# Designing a minibinder against the toxin Doc

The target is the bacterial toxin Doc: MSAANDAWVWLSLQLIHAVHEEQLAEHGGPAGVRDEGLLVSAMGRPQNRALYESPDAAALAASYAFGIARNHPFTDGNKRTAFVAMEVFLDLNGFELRATDHDCVLTTLKLAAGQLDEEALAEWVRAHLAPRSS

The starting design is a 74-residue minibinder: DDDDEDIFEEFAKNRPFRDSPWLKFLKKLLKHLVQNGNDGDGDDDELIDIFDRLYDRWYRFFQEFDQIDDDDDQ

The two are predicted to dock like this:
């Protein structure tokens, strides 16, 4: 764990591989990572932003999802993995995404179709984000 | 002193309909949270609550997503 990123709990490659493997087990699609370098790049993008900017949780979560959806690092399951990565990051860092399941699906599909850029995704997340509460 | 099996047994007791692959995935996720410094006596109930919220959402999300967009793009 680097001292520069102690404020945020980052997603590991091990966690992302576990999430992706579960989707394949459920749906059967082709196994494997299409391009490991593209996965590493997508997973490193939020940490790189934090080095040079002061991004909020919504911006970092959106950066994970956008990076995976754009880079298409897996053979299959990229859309679902993009959404799950975003929500896990938010929850690990003390936030809750308060959007309907239907809105989450529609937003993920827009992202995958190239109809939603990273900034627009971050604004959508920010509008539906709340601190975890009892 | 912390015992991941105790957390898993309590979680599985609340979710008797879950299959073995789903429990295996949650065990991996829980292990990741412990490795990232969320470990501490008395915090197990918070981790269980987090997984309860995310499990129900992901189950519904995946079901709707499969009906609208088939991930079998192959």
């Amino acid at each position: 764990m680097s001292a520069a990123n102690d404020a945020w709990v980052w997603l590991s490659l091990q966690l992302i591989h576990a999430v992706h493997e579960e989707q394949l087990a459920e749906h059967g699609g082709p196994a494997g990572v299409r391009d490991e370098g593209l996965l590493v790049s997508a997973m490193g993008r939020p940490q790189n932003r934090a080095l040079y900017e002061s991004p909020d949780a919504a911006a970092l979560a959106a950066s994970y999802a956008f990076g995976i959806a754009r880079n298409h690092p897996f053979t299959d399951g990229n859309k679902r993995t993009a959404f799950v990565a975003m929500e896990v990051f938010l929850d690990l860092n003390g936030f809750e995404l308060r959007a309907t399941d239907h809105d989450c699906v529609l937003t993920t599909l827009k992202l995958a179709a190239g109809q939603l850029d990273e900034e627009a995704l971050a604004e959508w997340v920010r509008a539906h984000l709340a601190p975890r509460s009892s | 002193d912390d015992d991941d099996e105790d957390i898993f047994e309590e979680f599985a007791k609340n979710r008797p309909f879950r299959d073995s692959p789903w429990l295996k995935f949650l065990k991996k996720l829980l292990k990741h949270l412990v490795q990232n410094g969320n470990d501490g006596d008395g915090d197990d109930d918070e981790l269980i609550d987090i997984f309860d919220r995310l499990y129900d959402r992901w189950y519904r999300f995946f079901q709707e997503f499969d009906q609208i967009d088939d991930d079998d793009d192959q």

All structures here are predicted, and every verdict on binding is computed from them rather than measured.

## The binder's helices and connecting loop

After F to K at position 25, in the binder's second helix, how well is it predicted to bind? The starting design has no reliable placement on Doc, so F25 has no known partners. The variant probably binds less well and is dropped. It cannot be placed either, so no contacts explain the difference.

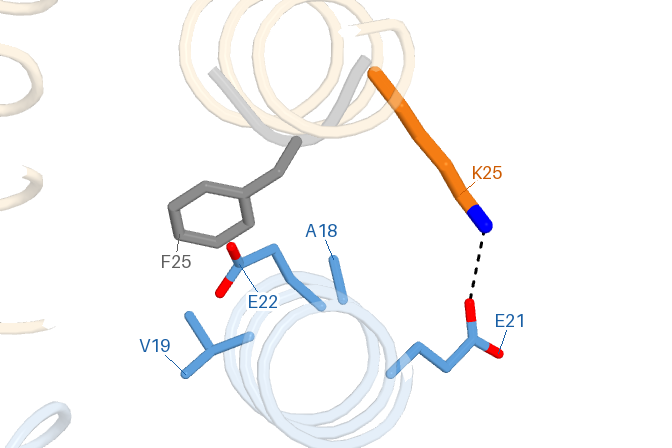
F to K at position 25, with the old side chain in gray, the new one in orange and target residues A18, V19, E21 and E22 in blue. The close-ups each come from a single predicted structure, whose polar contacts are dashed; the text follows the consensus of the predictions, so the two can differ.

Does a design with R to L at position 53, F to W at position 61 and D to F at position 69 retain, exceed or fall short of the starting design's predicted binding? These third-helix residues also have no assignable contacts. It falls short, and the model again finds no convincing complex.

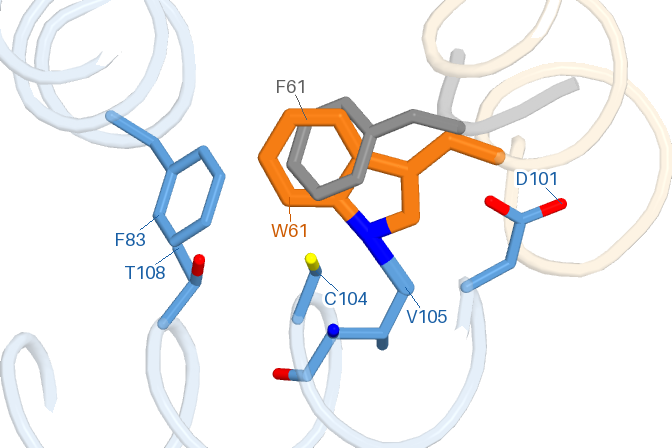
F to W at position 61, with target residues F83, D101, C104, V105 and T108.

Would I to V at position 50, F to W at position 61, D to E at position 66 and Q to L at position 74 hurt the binder's modelled grip? Q74 ends the chain and the others lie in the third helix, all without known partners. Yes, binding is predicted to weaken, and the placement stays uncertain. This design shares W61 with the previous one, but neither tests it alone.

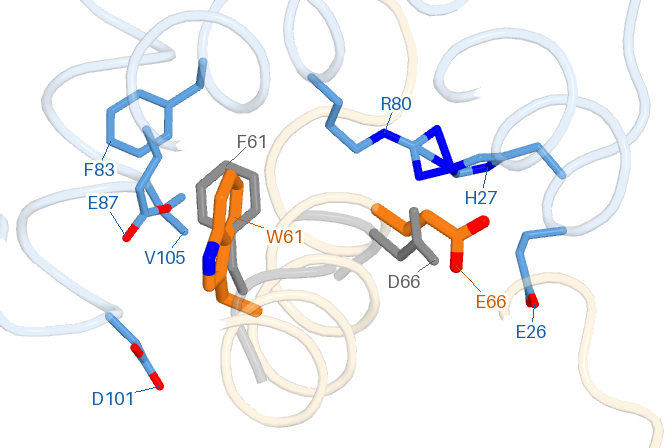
F to W at position 61 and D to E at position 66, with target residues including H27, R80, F83 and V105.

In the model, do N to D at position 36, in the second helix, and G to F at position 42, in the following loop, tighten or loosen the complex? Neither original residue has a defined contact. They tighten it, making this the best design so far.

The binder now settles into a definite position. Its D36 hydrogen bonds to target S12, and its F42 rests against target V9 and L92. An aromatic ring can cover a hydrophobic patch that glycine cannot, and aspartate is a good acceptor for a serine hydroxyl, so either mutation or both may help.

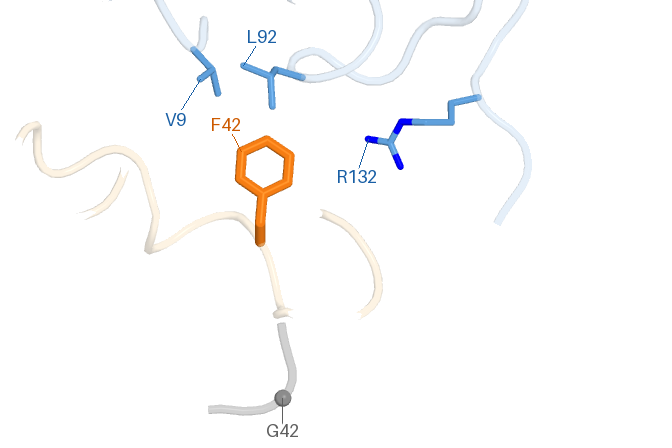
G to F at position 42, with the old binder laid onto the new pose beside target V9, L92 and R132.

## The third helix and the tail

True or false: with R to M at position 57 and D to N at position 69, predicted binding drops below that of the best design so far? Binder R57 lies against target F83 and E87, forms salt bridges with E87 and D101, and hydrogen bonds to the backbone of L97 and A99. Binder D69 pairs with target K79 and R80.

True, and the model can no longer place the binder with confidence. Methionine has neither arginine's charge nor its hydrogen bond donors, which is a plausible cause, though neutralizing position 69 could contribute.

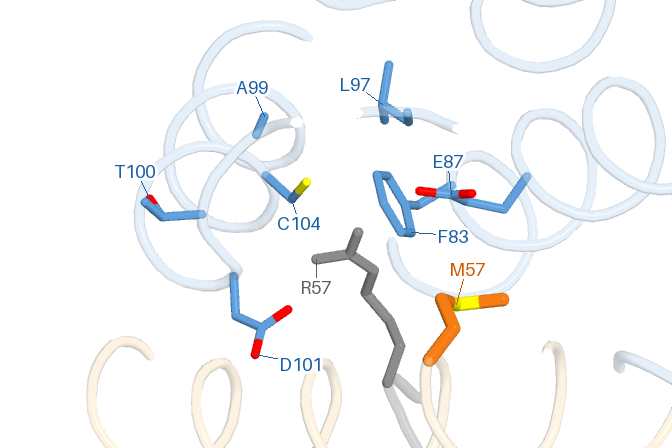
R to M at position 57, with target residues including F83, E87, L97, A99 and D101.

Would one expect weaker binding from L to Y at position 47, in the third helix, and D to Y at position 71, in the tail? Binder L47 only grazes target L92, as binder D71 does target K79. Yes, weaker binding is expected, and the placement becomes uncertain. Such faint original contacts do not explain the loss.

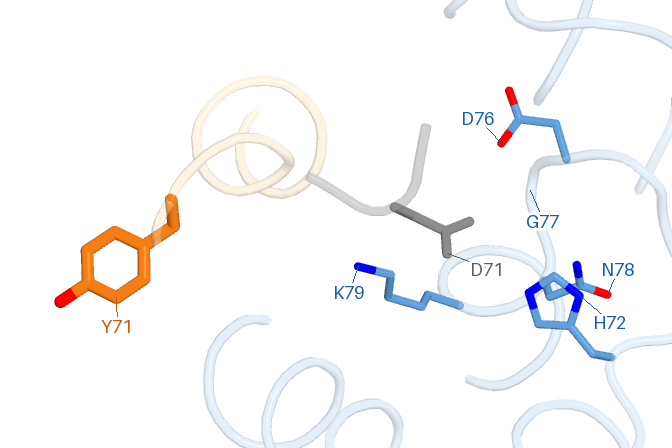
D to Y at position 71, with the variant laid onto the earlier design's pose near target H72, D76, G77, N78 and K79.

How well is the binder predicted to bind after Y to F at position 55, F to L at position 62 and D to Q at position 66? In the third helix, Y55 brushes target E22 and E26, while F62 nestles against target Q23, H27, R80 and V84. Binder D66 hydrogen bonds to target H27 and forms a salt bridge with R80.

Probably less well, and no dependable complex emerges. Losing the F62 ring or the D66 charge could loosen the hold around target H27 and R80, but the mutations cannot be judged separately.

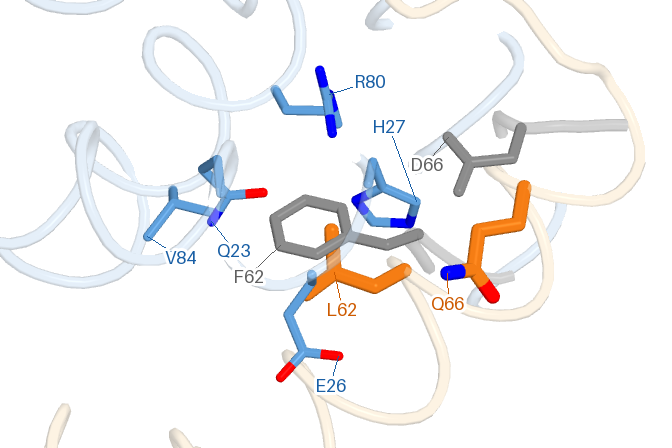
F to L at position 62 and D to Q at position 66, with target Q23, E26, H27, R80 and V84.

With R to Y at position 60, D to H at position 69, D to Q at position 70 and D to L at position 71, does predicted binding match, exceed or trail that of the best design so far? Binder R60 forms a salt bridge with target D101, and binder D69 with target K79 and R80. The tail's D70 and D71 just reach target K79.

It roughly matches, and the mutations are not kept. Binder Y60 still leans on target D101, but the other new residues make no lasting contact. Binder D36 also loses target S12, and binder I50 and L54 leave target D91. The salt bridges at positions 60 and 69 appear dispensable in this combination, which points toward R57 as the costlier loss earlier.

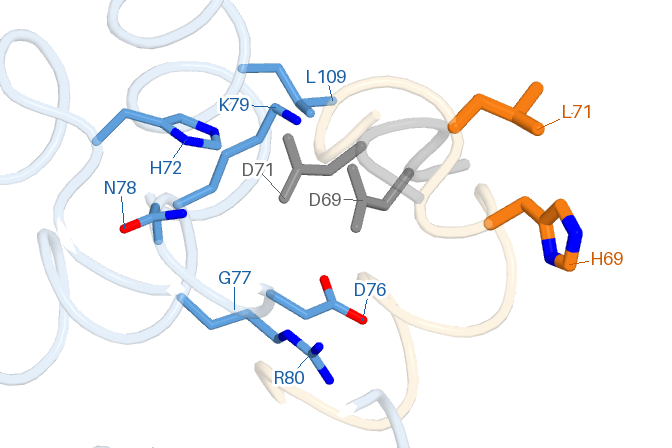
D to H at position 69 and D to L at position 71, with target residues including D76, K79, R80 and L109.

Would G to H at position 40, D to Y at position 70, D to K at position 72 and Q to N at position 74 weaken the predicted grip? Binder G40 and Q74 have no stable partners, D70 skims target K79, and binder D72 sits near the similarly charged target D76.

No, the modelled grip improves, and all four are carried forward. Binder H40 now covers target V9. In the tail, Y70 has no steady partner, K72 grazes target K79, N74 brushes target H72, T75 and D76, and the unchanged D73 settles against target K79. The gain may come from added loop packing, relief of charge repulsion, or both.

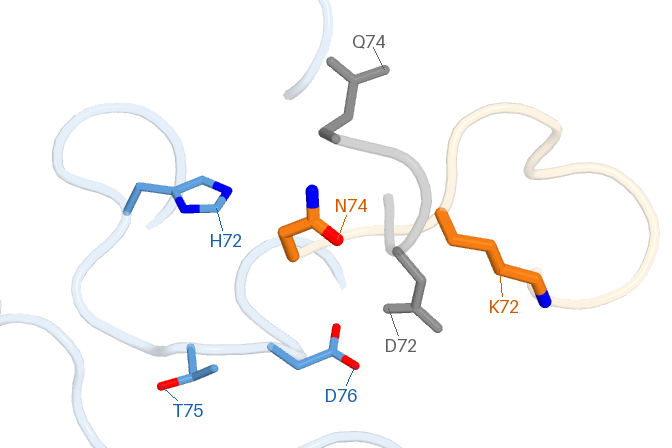
D to K at position 72 and Q to N at position 74, with target H72, T75 and D76.

## Across the helical face

Does W to M at position 58 tighten or loosen the computed complex? Binder W58, midway along the third helix, contacts target V84 and V88 and hydrogen bonds to E87. It tightens the complex, and M58 stays.

Of those partners, methionine keeps only V84. Binder F61 and I68 also lose target T108 and L109, respectively, while binder P21 gains target E22, A25 and E26. A slimmer, flexible side chain may let the binder seat itself better overall, even at the cost of a hydrogen bond.

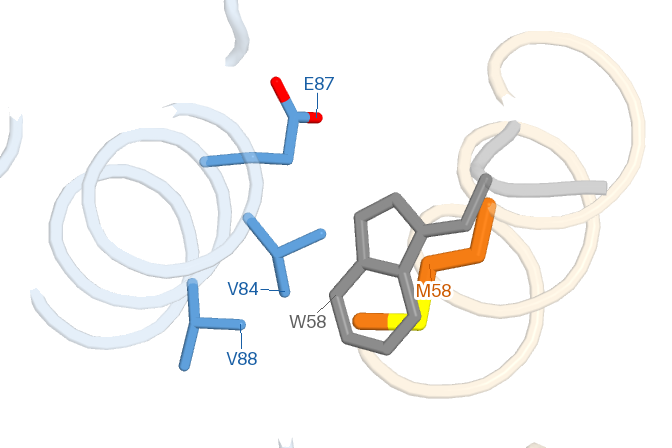
W to M at position 58, with target V84, E87 and V88.

True or false: H to N at position 40 and R to N at position 53 reduce predicted binding? Binder H40 rests on target V9. Binder R53 forms a salt bridge with target D91 and lies against E96 and the similarly charged R132.

False; predicted binding is about the same, so the best design so far stands. Binder N40 scarcely reaches target V9, and binder N53 hydrogen bonds to target D91. Less repulsion from target R132 may offset the lost packing and salt bridge.

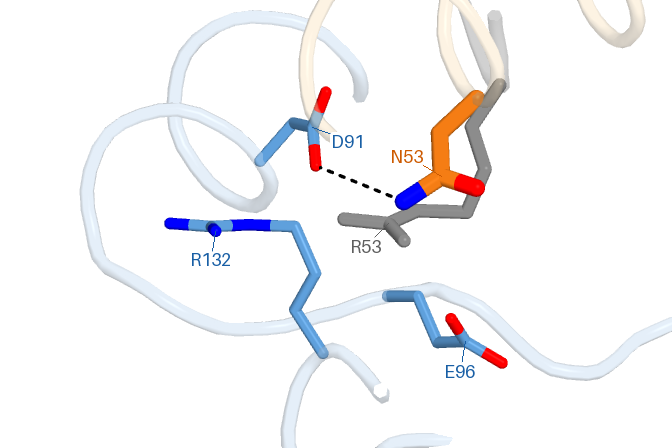
R to N at position 53, with target D91, E96 and R132.

Should we anticipate weaker binding from H to Q at position 32, E to K at position 46 and F to M at position 65? In the second helix, H32 lightly touches target W10, S12 and L15. In the third, E46 forms a salt bridge with target R132, and F65 spans target K79, R80, V105, T108 and L109.

No, better binding is anticipated, and all three are kept. Binder Q32 fits against target Q14 and L15, although M65 holds only target V105 and binder K46 puts a positive charge near target R132. Binder P21 lets go of Doc, while W22 and F25 gain target A25 and binder L26 gains target E22. Closer seating of the second helix may outweigh the losses, though no single mutation can take the credit.

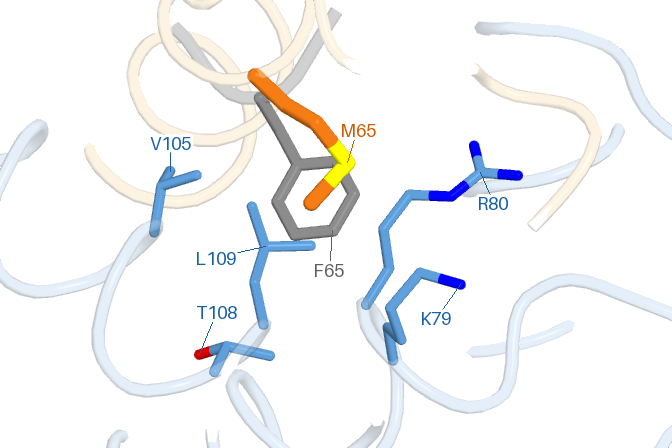
F to M at position 65, with target K79, R80, V105, T108 and L109.

## The patches around target A25 and V105

After P to Y at position 21, how well is the binder expected to bind? P21 sits just before the second helix and now has no persistent contact with Doc. Probably far less well.

Binder Y21 reaches target A25, and binder F62 and M65 gain packing. However, binder Y55 loses its hydrogen bond and packing with target E26, and binder M58 leaves target Q23. Proline restricts the backbone and often suits the start of a helix, so its value here may lie in shaping the binder.

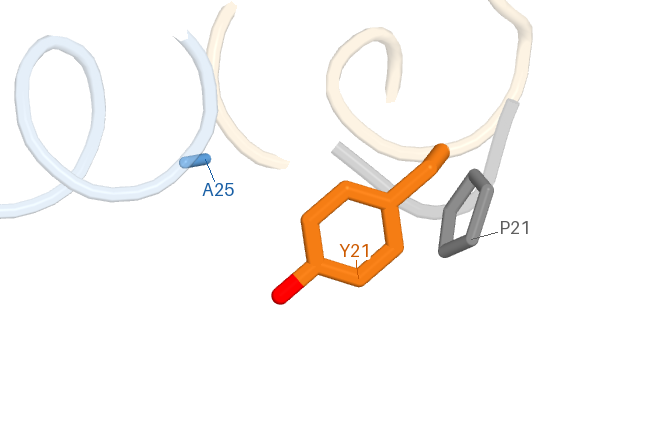
P to Y at position 21, with target A25.

Does a design with R to L at position 60 and E to L at position 64 keep, surpass or fall short of the predicted binding of the best design so far? Binder R60 pairs with target D101, while binder E64 hydrogen bonds to target H102 and lies against H102 and V105. It falls far short.

Both leucines still touch this patch, but the salt bridge and hydrogen bond vanish. Binder L29 also loses target E22, and binder Y55 loses target E26. Covering polar groups without offering them partners is probably costly. Since tyrosine at position 60 is tolerated in an earlier combination, E64 may matter more, though it is not tested alone.

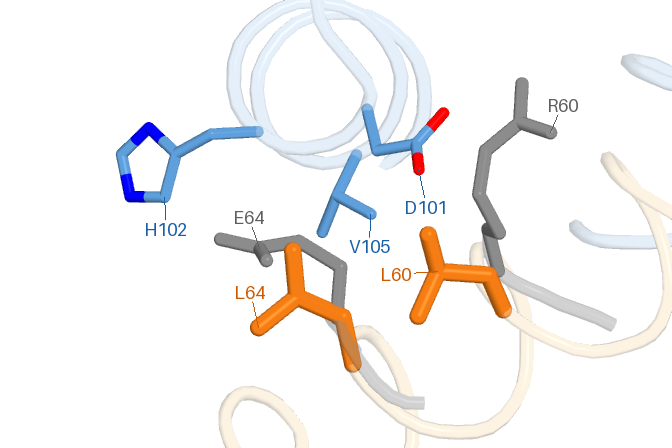
E to L at position 64 and R to L at position 60, with target D101, H102 and V105.

Would W to R at position 22 hurt the modelled grip? W22, at the start of the binder's second helix, lies over target A25 and E26. Yes, binding is predicted to weaken.

Binder R22 touches target E22 and forms a salt bridge with E26, and binder P21 returns to the surface. But binder F25, L26 and L29 lose target A25, E22 and A18, respectively. The new charge pair apparently cannot replace the helix packing that tryptophan's broad ring supports.

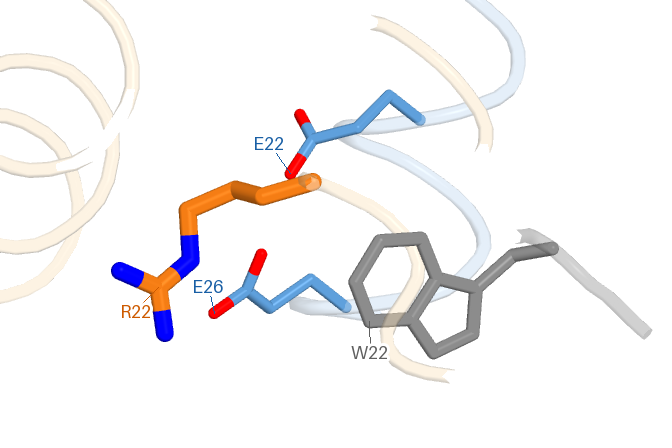
W to R at position 22, with the old binder laid onto the new pose beside target E22 and E26.

Does F to L at position 25 make the modelled complex tighter or looser? Binder F25 lies along target E21, E22 and A25. It makes it much looser.

The binder shifts, and L25 meets target L15 and V19 instead. Binder P21, K24 and K28 pick up contacts, but W22 loses target A25 and E26, and binder L26 loses target E22. Lysine also fares worse here in the starting design, suggesting that the flat ring matters beyond simple hydrophobicity.

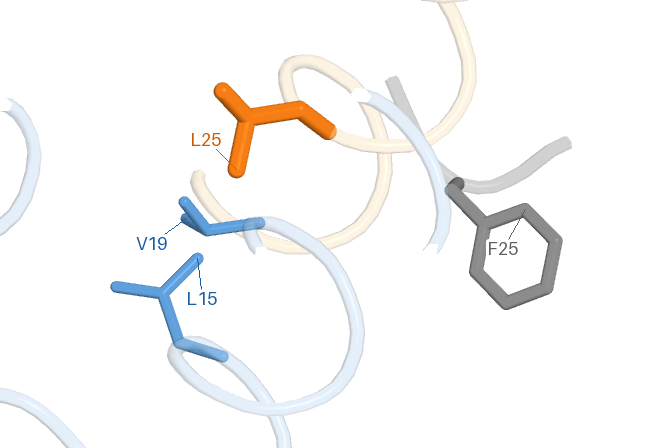
F to L at position 25, with the old binder laid onto the new pose beside target L15 and V19.

## From target F83 to L92

True or false: I to L at position 50 and F to V at position 61 lower predicted binding? Binder I50 touches target D91, and binder F61 sits among target R80, F83, C104, V105 and T108. True, and by a wide margin.

Binder L50 keeps target D91. Binder V61 keeps target F83, C104 and V105 and adds D101, but no longer reaches R80 or T108. Nearby, binder F62 gains packing while R57, M58 and Y59 each lose some. Valine probably underfills the site and suits a helix less well, although position 50 may share the blame.

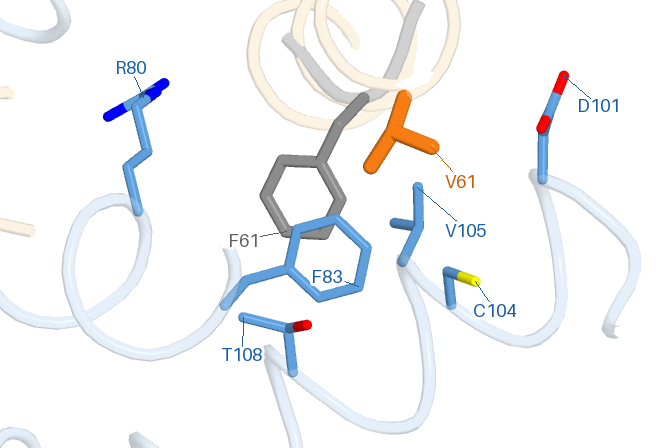
F to V at position 61, with target R80, F83, D101, C104, V105 and T108.

Would one expect G to T at position 37 to weaken binding? G37, at the end of the binder's second helix, has no regular contact with Doc. No, stronger binding is expected, and the mutation is kept.

Binder T37 lightly touches target V9 and L92, and binder I50 gains target L92, while binder L29 loses target E22. Threonine may help fill the edge of this hydrophobic patch, though its faint contacts are only a partial explanation.

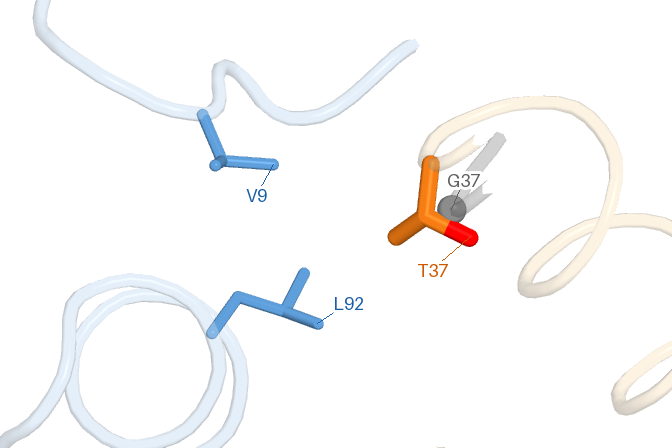
G to T at position 37, with target V9 and L92.

## The whole interface

That design is the best overall, with a confidently modelled interface and far better predicted binding than the start: DDDDEDIFEEFAKNRPFRDSPWLKFLKKLLKQLVQDTNDHDFDDDKLIDIFDRLYDRMYRFFQEMDQIDYDKDN

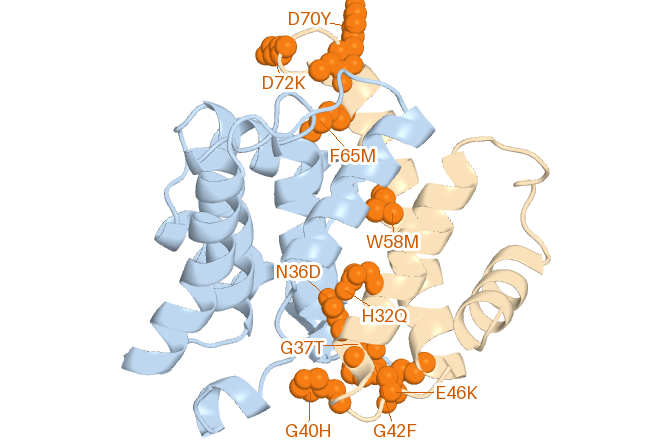
The whole final complex, with the target in pale blue, the binder in pale orange and side chains that differ from the start as orange spheres.

The predictions favor a binder that lays two helices across Doc. The second helix wants aromatic rings at positions 22 and 25, over the surface around target A25, with proline just ahead at position 21. Further along, the favored designs pair binder D36 with target S12 and gather binder T37, H40 and F42 around the hydrophobic patch at target V9 and L92.

On the third helix, the predictions prefer flexible methionine to tryptophan at position 58. Evidence from combined mutations also supports arginine at 57 for target E87, D101 and the nearby backbone, phenylalanine at 61 between target F83 and V105, phenylalanine at 62 beside target H27 and R80, and a hydrogen bonding glutamate at 64 for target H102. The tail seems more forgiving, though an acid beside target D76 is probably best avoided.

Above all, the predictions argue against shrinking the aromatic side chains at binder positions 22, 25 and 61, putting tyrosine in place of its P21, or covering target D101 and H102 with leucines. A new contact is favored only when the rest of the modelled interface stays well seated.